Designing a minibinder against a Fictibacillus DNA ligase family protein

The target is an ATP-dependent DNA ligase family profile domain-containing protein from Fictibacillus, and the sequence shown may be one domain of it.

Target sequence: MRFMSSIPFKPMLPSLVSEIPSSADWIYETKYDGYRCIAKWTESNVTLLSRNGQNLNSVFPEVAERLISLTPSIRSCLPLVLDGELCILKSLYKATFEPLQKRGRLKNPEKIQYFSKLTPSTYVVFDMVHIRGETITDKPLFERKEMVKIVFDHLSDHLAENDRIALVPSHKESDQLWAHIKEENGEGIIAKVSGSTYDPGARTKKWVKIKNPQKGVFFITAYEKSNGFFHVAALQEGKPVLAGLFSHGMSPKERESLILIMKKNKVTEDARFITVSPSICVELGYLEIYKHQLRHPRFVAFRFDVSWEECTWEKILSRK

The starting binder, 63 residues long: MSRRDKIKKALKKLIKKFLNSSSSNFEEVYEDLREIFKSYGASPKEQNEFIIEFIEALAKYRK

This is the structural model for those sequences.
Amino acid sequence: MRFMSSIPFKPMLPSLVSEIPSSADWIYETKYDGYRCIAKWTESNVTLLSRNGQNLNSVFPEVAERLISLTPSIRSCLPLVLDGELCILKSLYKATFEPLQKRGRLKNPEKIQYFSKLTPSTYVVFDMVHIRGETITDKPLFERKEMVKIVFDHLSDHLAENDRIALVPSHKESDQLWAHIKEENGEGIIAKVSGSTYDPGARTKKWVKIKNPQKGVFFITAYEKSNGFFHVAALQEGKPVLAGLFSHGMSPKERESLILIMKKNKVTEDARFITVSPSICVELGYLEIYKHQLRHPRFVAFRFDVSWEECTWEKILSRK
Amino acid sequence: MSRRDKIKKALKKLIKKFLNSSSSNFEEVYEDLREIFKSYGASPKEQNEFIIEFIEALAKYRK
Repeated sequence: MRFMSSIPFKPMLPSLVSEIPSSADWIYETKYDGYRCIAKWTESNVTLLSRNGQNLNSVFPEVAERLISLTPSIRSCLPLVLDGELCILKSLYKATFEPLQKRGRLKNPEKIQYFSKLTPSTYVVFDMVHIRGETITDKPLFERKEMVKIVFDHLSDHLAENDRIALVPSHKESDQLWAHIKEENGEGIIAKVSGSTYDPGARTKKWVKIKNPQKGVFFITAYEKSNGFFHVAALQEGKPVLAGLFSHGMSPKERESLILIMKKNKVTEDARFITVSPSICVELGYLEIYKHQLRHPRFVAFRFDVSWEECTWEKILSRK
Repeated sequence: MSRRDKIKKALKKLIKKFLNSSSSNFEEVYEDLREIFKSYGASPKEQNEFIIEFIEALAKYRK
């Protein structure tokens, strides 16, 4: 009938899209930047599995041990299999990946124990594929979500604020959620078709992700007259390294203001360029960095409060 | 007085200083502008709004 394969369970994967879908069929959730994690929970054991089926218990003992301690509270729901993300949370809208990655690379048991207390991770749950020994991947998402809520109702009296396990909030509207995610520099938003089944291992269009561009602060080096692009750089070991070009994201008044400031601050000007010494800092949004090149950079804000000497590649690459 | 009002007052003072000076050294104006935003903790949104207002005020003086 219904059965769990002996093969490692593979999580369902969202497809990347450029625009948030807006029909009544969708629900919306924060996309957290962490490790995808399948939790297999029985009366005798909790097993945390990475996307590739690697056991994470020894690396994230604070989560594994906490879930084990909660077993009595959910005994009537067992065995169950949860789908979620292991994260270090800044807020409901933002997780930070770099400290989590540092945790994930530790092999020394003493260091693992130390950092599990210093920078504890949280397992944020957004789905369930198995409850009371029954596979529920053939149920629509709204039914699986209701069953997740039943599990969390059993937990609720035992969970503290900022505990090691949390339920991901779902929303019927994207606008307010998206605004919060952008404000807090969150990773992105996930949209899911409410009536969709769970397709293990599939990259599906029933779950889509929209990335929030990354942000960094750079200093202006030049304005290119022929194409209207501003050139930006950051310091690597005290030396300017060009990061790319931008022209989008500015209002007409912001653009005119920047050009005027550059003309007043120019070092040289020829037929192609207005060149400035480093001084003017801007915050840019971008999709990613590849070999010190920004992908799709857009203007976010002037940063007159930042000195150009503070614009370093070390800081920019560590904000991921 | 609100933080926003303090920033506006500081910017008006800077505009007046620039207009009354025989020098048009924008680098000094830029440094003063940076110090205002830094010392009052202007947010990125506030900086965008104030720099536009500042440049527009200076443009009215230029003939």

The target site spans a helix running through Lys253 to Asn265, a strand and loop around Ala301 to Asp305, and neighbors such as Ser279 and Trp308. Below, residues numbered up to 63 belong to the binder, and higher numbers to the target. All structures and outcomes here are computed, and none is measured in a lab.

Each candidate is made from the best design so far, the incumbent, and compared with it. The first incumbent is the starting binder, which the calculation cannot place reliably on the target.

What do P44R and I51F, both in the binder's third helix, do together?

Prediction: They are expected to strengthen binding, and both are kept. The binder now has a defined placement. Arg44 forms salt bridges with target Glu283 and Asp305, despite lying against the like-charged Arg303, and Phe51 meets the hydrophobic Ile261, Phe302 and Phe304. Either mutation could be responsible.

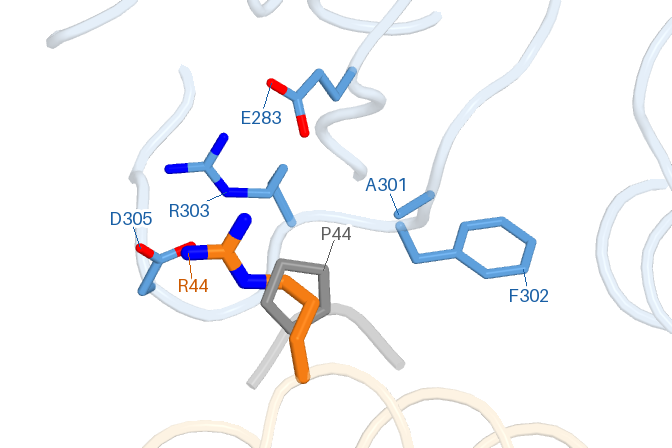
P44R, with the old side chain gray, the new one orange, and target residues including Glu283, Arg303 and Asp305 blue. In every panel, a dashed line is a polar contact in that particular model; the text counts only contacts that most of the models share.

What if E56D shortens an acidic side chain in the same helix?

Prediction: Computed binding is about the same, so Glu56 stays. Its salt bridge to target Lys253 gives way to a glancing contact with Ser257, suggesting that this charge pair contributes little.

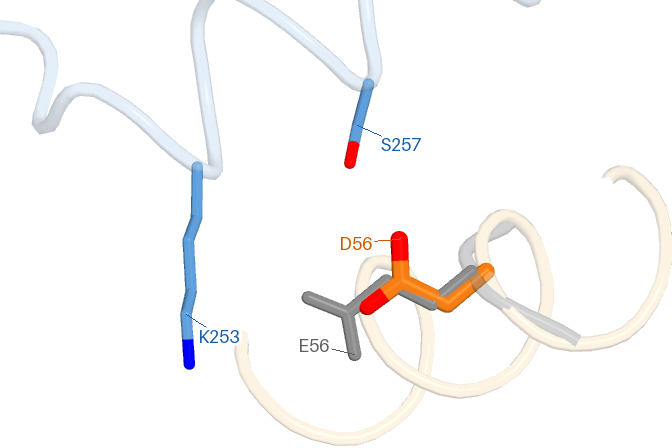
E56D beside target Lys253 and Ser257.

How does A59D, near the end of the third helix, fare?

Prediction: The calculation favors it, and it joins the incumbent. Alanine only grazes target Leu260, whereas aspartate rests against it and forms a salt bridge with Lys264. Binder Asn48 also gains contact with Glu254.

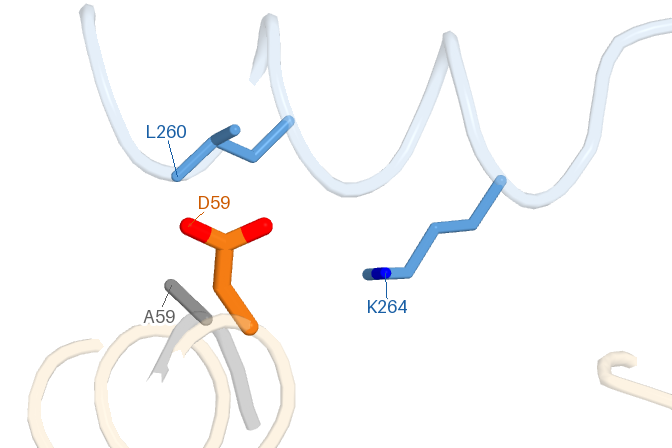
A59D with target Leu260 and Lys264.

What happens with F37Y in the second helix and R44G in the third?

Prediction: The candidate is predicted to bind far more weakly and is dropped. In the incumbent, Phe37 touches target Phe304, and Arg44 pairs with Glu283 and Asp305. The candidate has no reliable placement at all. Glycine may loosen the helix, or the added hydroxyl may fit poorly, but the two effects are not separated.

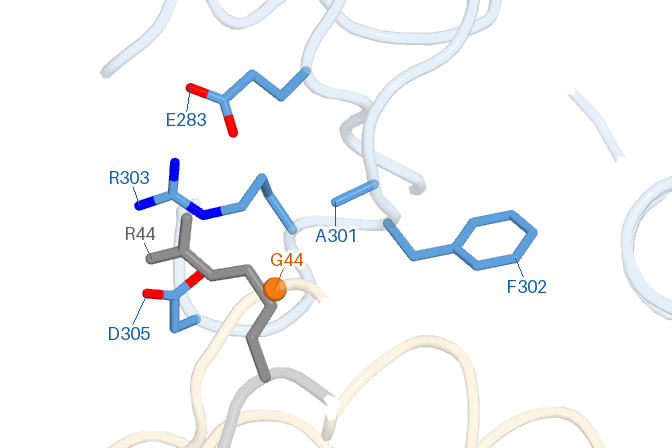
R44G near target Glu283, Arg303 and Asp305.

What does I55M do on the third helix?

Prediction: It is expected to help and is carried forward. Methionine touches the same target residues as isoleucine: Ser257, Leu260 and Ile261. Elsewhere, binder Phe26 gains contact with Lys264, Tyr30 with Ile261, and Phe51 with Ser257. The flexible, unbranched chain may let its neighbors settle closer.

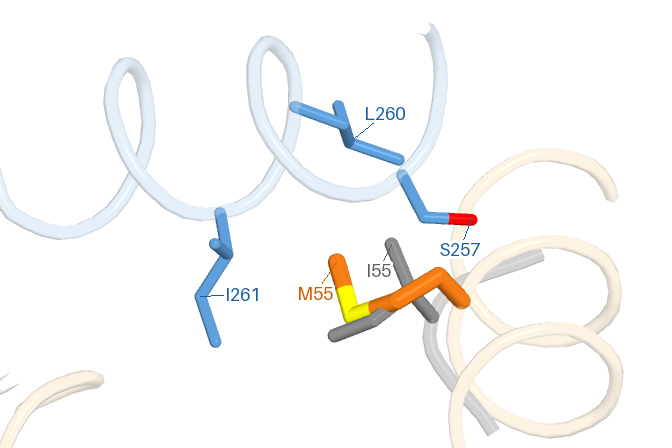
I55M against target Ser257, Leu260 and Ile261.

What if D59Q replaces the aspartate with a neutral amide?

Prediction: Predicted binding is weaker, and Asp59 remains. Both side chains lie against target Leu260, while binder Arg44 loses contact with Ala301. A negative charge near Lys264 may be useful, but that salt bridge is already absent in this incumbent, so the explanation is uncertain.

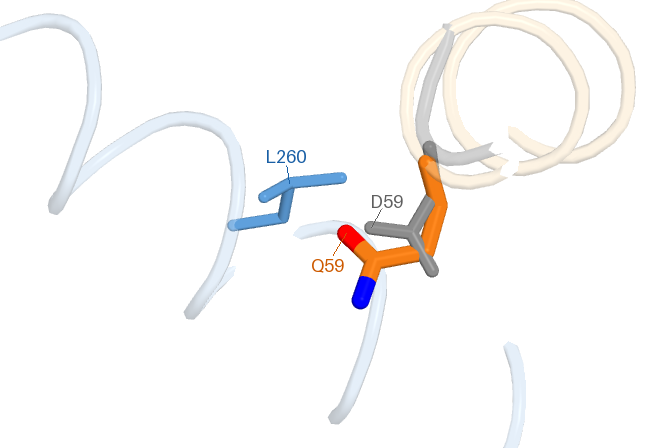
D59Q next to target Leu260.

How do N48F and M55R, both in the third helix, affect the design?

Prediction: The calculation strongly disfavors them, and neither is kept. Asn48 hydrogen bonds to target Glu254 in the incumbent, and Met55 covers Leu260 and Ile261. With both replaced, the binder cannot be placed with confidence. A charge on that hydrophobic surface and the lost hydrogen bond are both plausible causes.

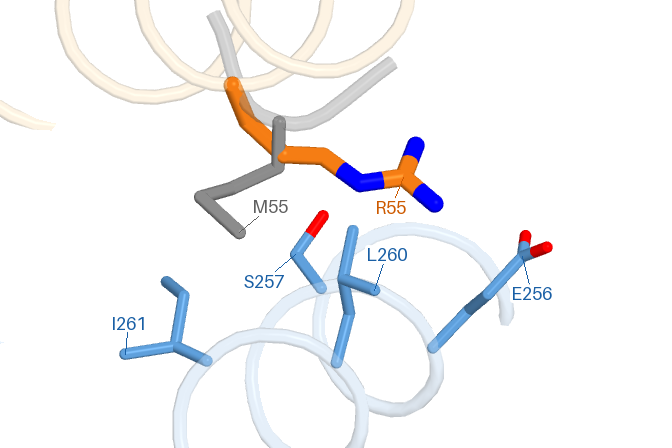
M55R with target Glu256, Ser257, Leu260 and Ile261.

What comes of E27Y in the second helix?

Prediction: This candidate is predicted to bind more tightly and becomes the incumbent. Glutamate only brushes target Asn265 and Ser277, while tyrosine sits against Ser279. The ring probably offers a broader packing surface.

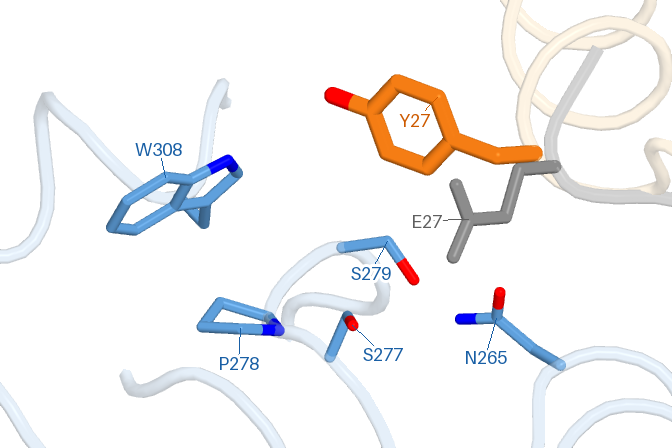
E27Y among target Asn265, Ser277, Ser279 and Trp308.

What if Q47R adds a positive charge to the third helix?

Prediction: It is expected to hurt, so Gln47 stays. Either residue touches target Phe304, but binder Arg44 loses its contact with Ala301. Another positive charge one turn from Arg44 may disturb it, though the contacts do not establish this.

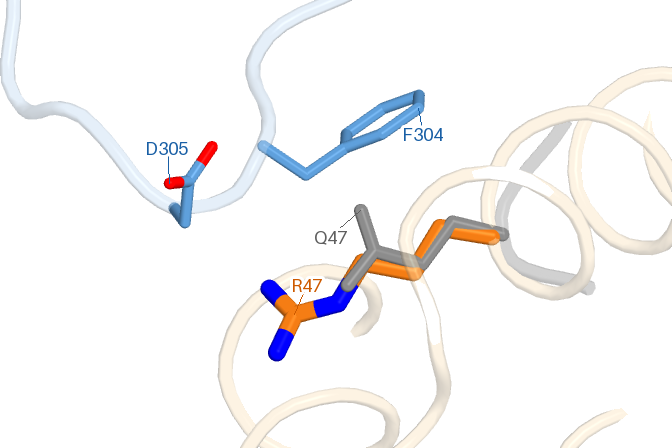
Q47R beside target Phe304 and Asp305.

How does the design respond to V29T in the second helix with L58W in the third?

Prediction: The pair is predicted to weaken binding and is set aside. Trp58 lies against target Lys264, which leucine hardly reaches, but binder Arg34 loses its hydrogen bond to the Val306 backbone. Position 29 makes no lasting target contact in either form, so any effect there is probably through the binder's own fold.

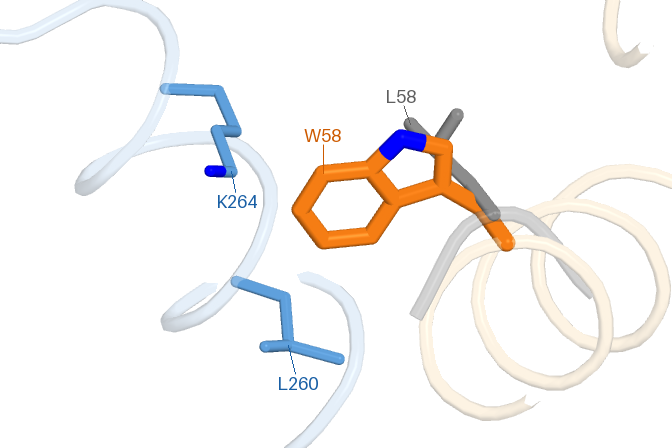
L58W near target Leu260 and Lys264.

What about R34H in the second helix with L58Y in the third?

Prediction: Predicted binding is stronger, and both mutations are adopted. His34 keeps arginine's hydrogen bond to the target Phe304 backbone, gives up the one to Val306, and touches Asp305. Tyr58 lies along Leu260 and Lys264. Binder Phe18 and Ser21 gain backbone hydrogen bonds with Lys264, while Arg44 loses its Glu283 salt bridge. Closer engagement of Lys264 may explain the gain, but neither mutation can be credited alone.

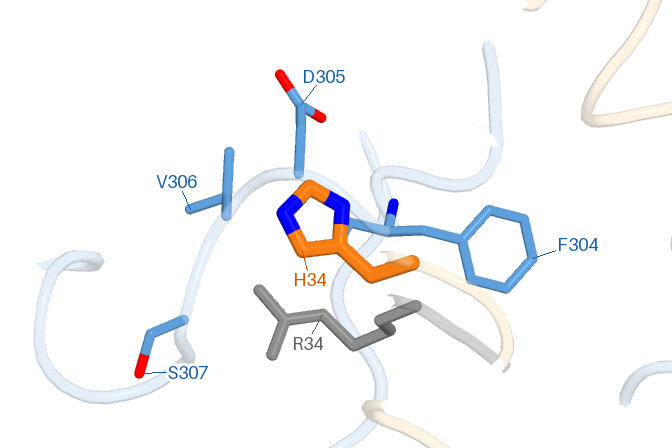
R34H with target Phe304, Asp305, Val306 and Ser307.

What follows from L19I in the first helix and F26M in the second?

Prediction: The calculation disfavors this candidate, and the incumbent stands. Ile19 gains a backbone hydrogen bond with target Lys264, and binder Leu33 reaches Phe304. Met26, however, keeps only Lys264 and Asn265, losing the ring's contacts with Ile261 and Ser279. That loss may outweigh the gains.

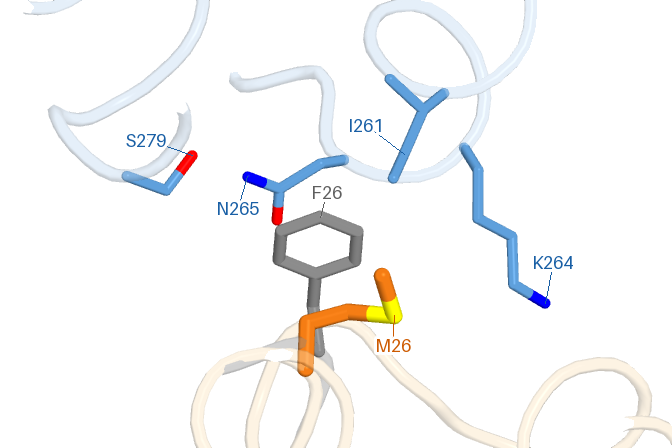
F26M among target Ile261, Lys264, Asn265 and Ser279.

What if H34A and F51M replace rings in the second and third helices?

Prediction: Binding is expected to be much weaker, and both are rejected. Ala34 cannot make histidine's hydrogen bond to the target Phe304 backbone and no longer touches Asp305, while Met51 loses Ile261. The hydrogen bonds from binder Phe18 and Ser21 to Lys264 also vanish, as does a contact between Tyr27 and Trp308, suggesting a wider shift of the interface.

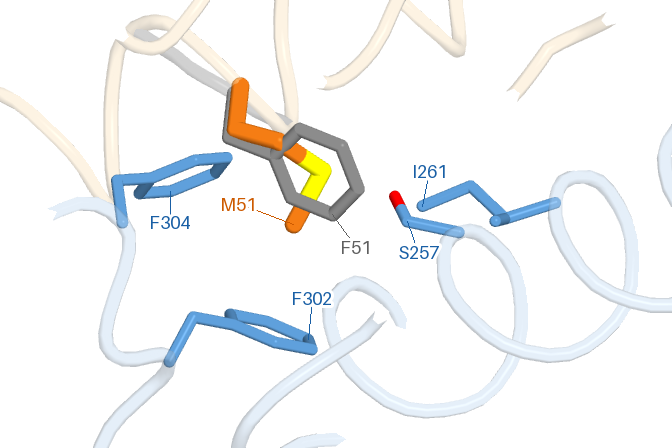
F51M against target Ser257, Ile261, Phe302 and Phe304.

How does R44I, a hydrophobic replacement in the third helix, compare?

Prediction: Predicted binding is essentially unchanged, and Arg44 is retained. Isoleucine still touches target Arg303, removing both the Asp305 salt bridge and the close pairing of positive charges. Binder Asn48 trades its hydrogen bond to Glu254 for one to the Phe302 backbone, Ser23 gains Asn265, and Gln47 loses Phe304. These changes may cancel, and arginine appears dispensable here.

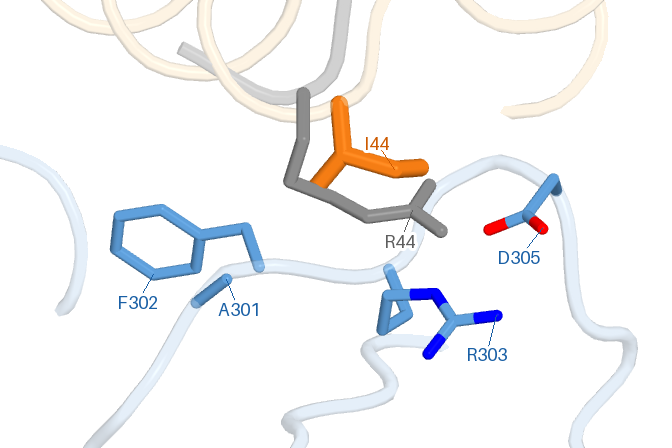
R44I beside target Ala301, Phe302, Arg303 and Asp305.

What is the effect of L19V in the first helix with D59Y in the third?

Prediction: They are expected to hurt greatly and are discarded. Val19 loses leucine's faint contact with target Lys264, and Tyr59 touches Leu260 as aspartate does. Binder Tyr58 comes away from Lys264, and Tyr27 from Trp308. Losing the acid would fit the D59Q result, but the smaller residue at position 19 may matter too.

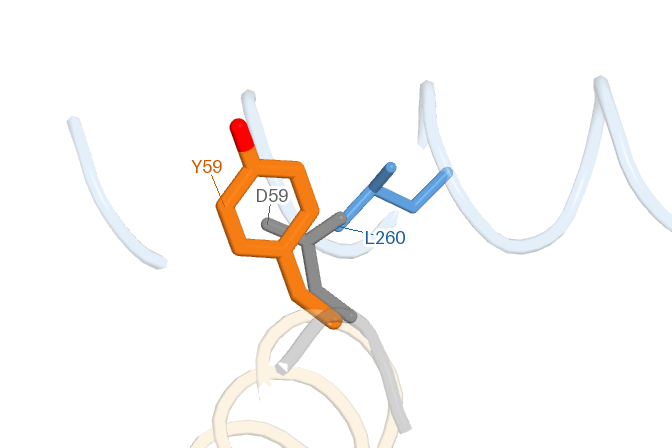
D59Y next to target Leu260.

What does F18D do in the first helix?

Prediction: It is predicted to weaken binding sharply, so Phe18 stays. Phenylalanine rests on target Lys264 and makes a backbone hydrogen bond with it, whereas aspartate holds no stable target contact. Binder Ser21, Tyr27 and Tyr30 lose contacts with Lys264, Trp308 and Ile261, respectively. The ring probably helps position this end of the binder.

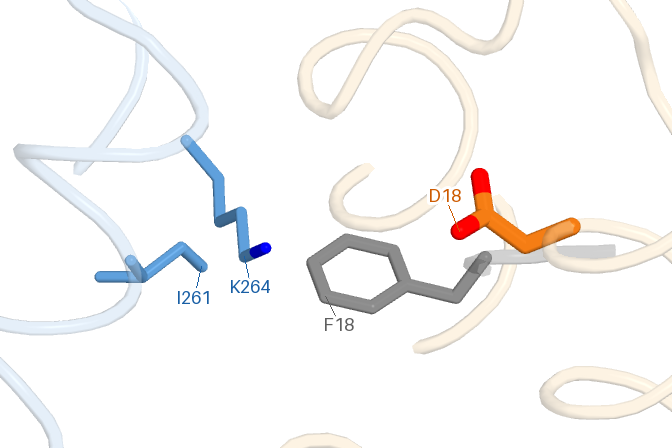
F18D near target Ile261 and Lys264.

The best design overall carries E27Y, R34H, P44R, I51F, I55M, L58Y and A59D. It has a confidently modelled interface and is predicted to bind far more tightly than the starting binder.

Final sequence: MSRRDKIKKALKKLIKKFLNSSSSNFYEVYEDLHEIFKSYGASRKEQNEFFIEFMEAYDKYRK

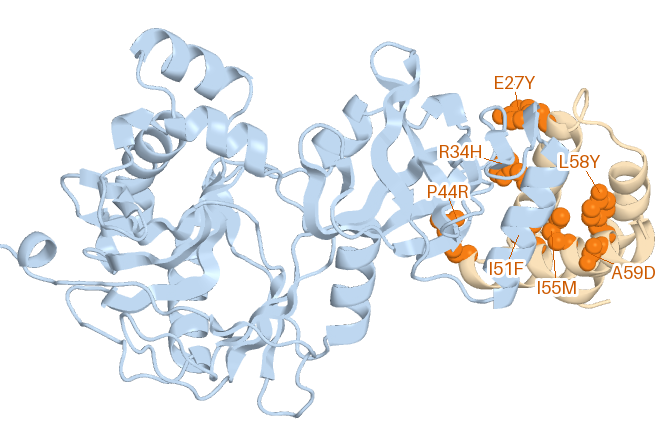
The final complex, with the target pale blue, the binder pale orange, and side chains that differ from the start as orange spheres.

For this target, the predictions favor aromatic and hydrophobic side chains over Leu260, Ile261, Phe302 and Phe304. Binder Phe26, Tyr30, Phe37, Phe51 and a flexible Met55 supply them, and Tyr27 extends the packing to target Ser279 and Trp308. Around target Lys264, the favored arrangement has rings at binder positions 18 and 58, backbone hydrogen bonds involving Phe18 and Ser21, and aspartate at 59. His34 and Asn48 add hydrogen bonds. Single mutations support Phe18, Tyr27, Met55 and Asp59 directly, while the other choices rest on paired mutations or contacts alone.

The salt bridges at binder positions 44 and 56 appear optional. The predictions argue against aspartate at 18, arginine at 47 and glutamine at 59. With less certainty, since these changes come in pairs, they also argue against glycine at 44, arginine at 55, and removing the ring at 26 or 51 or the hydrogen bond at 34 or 48.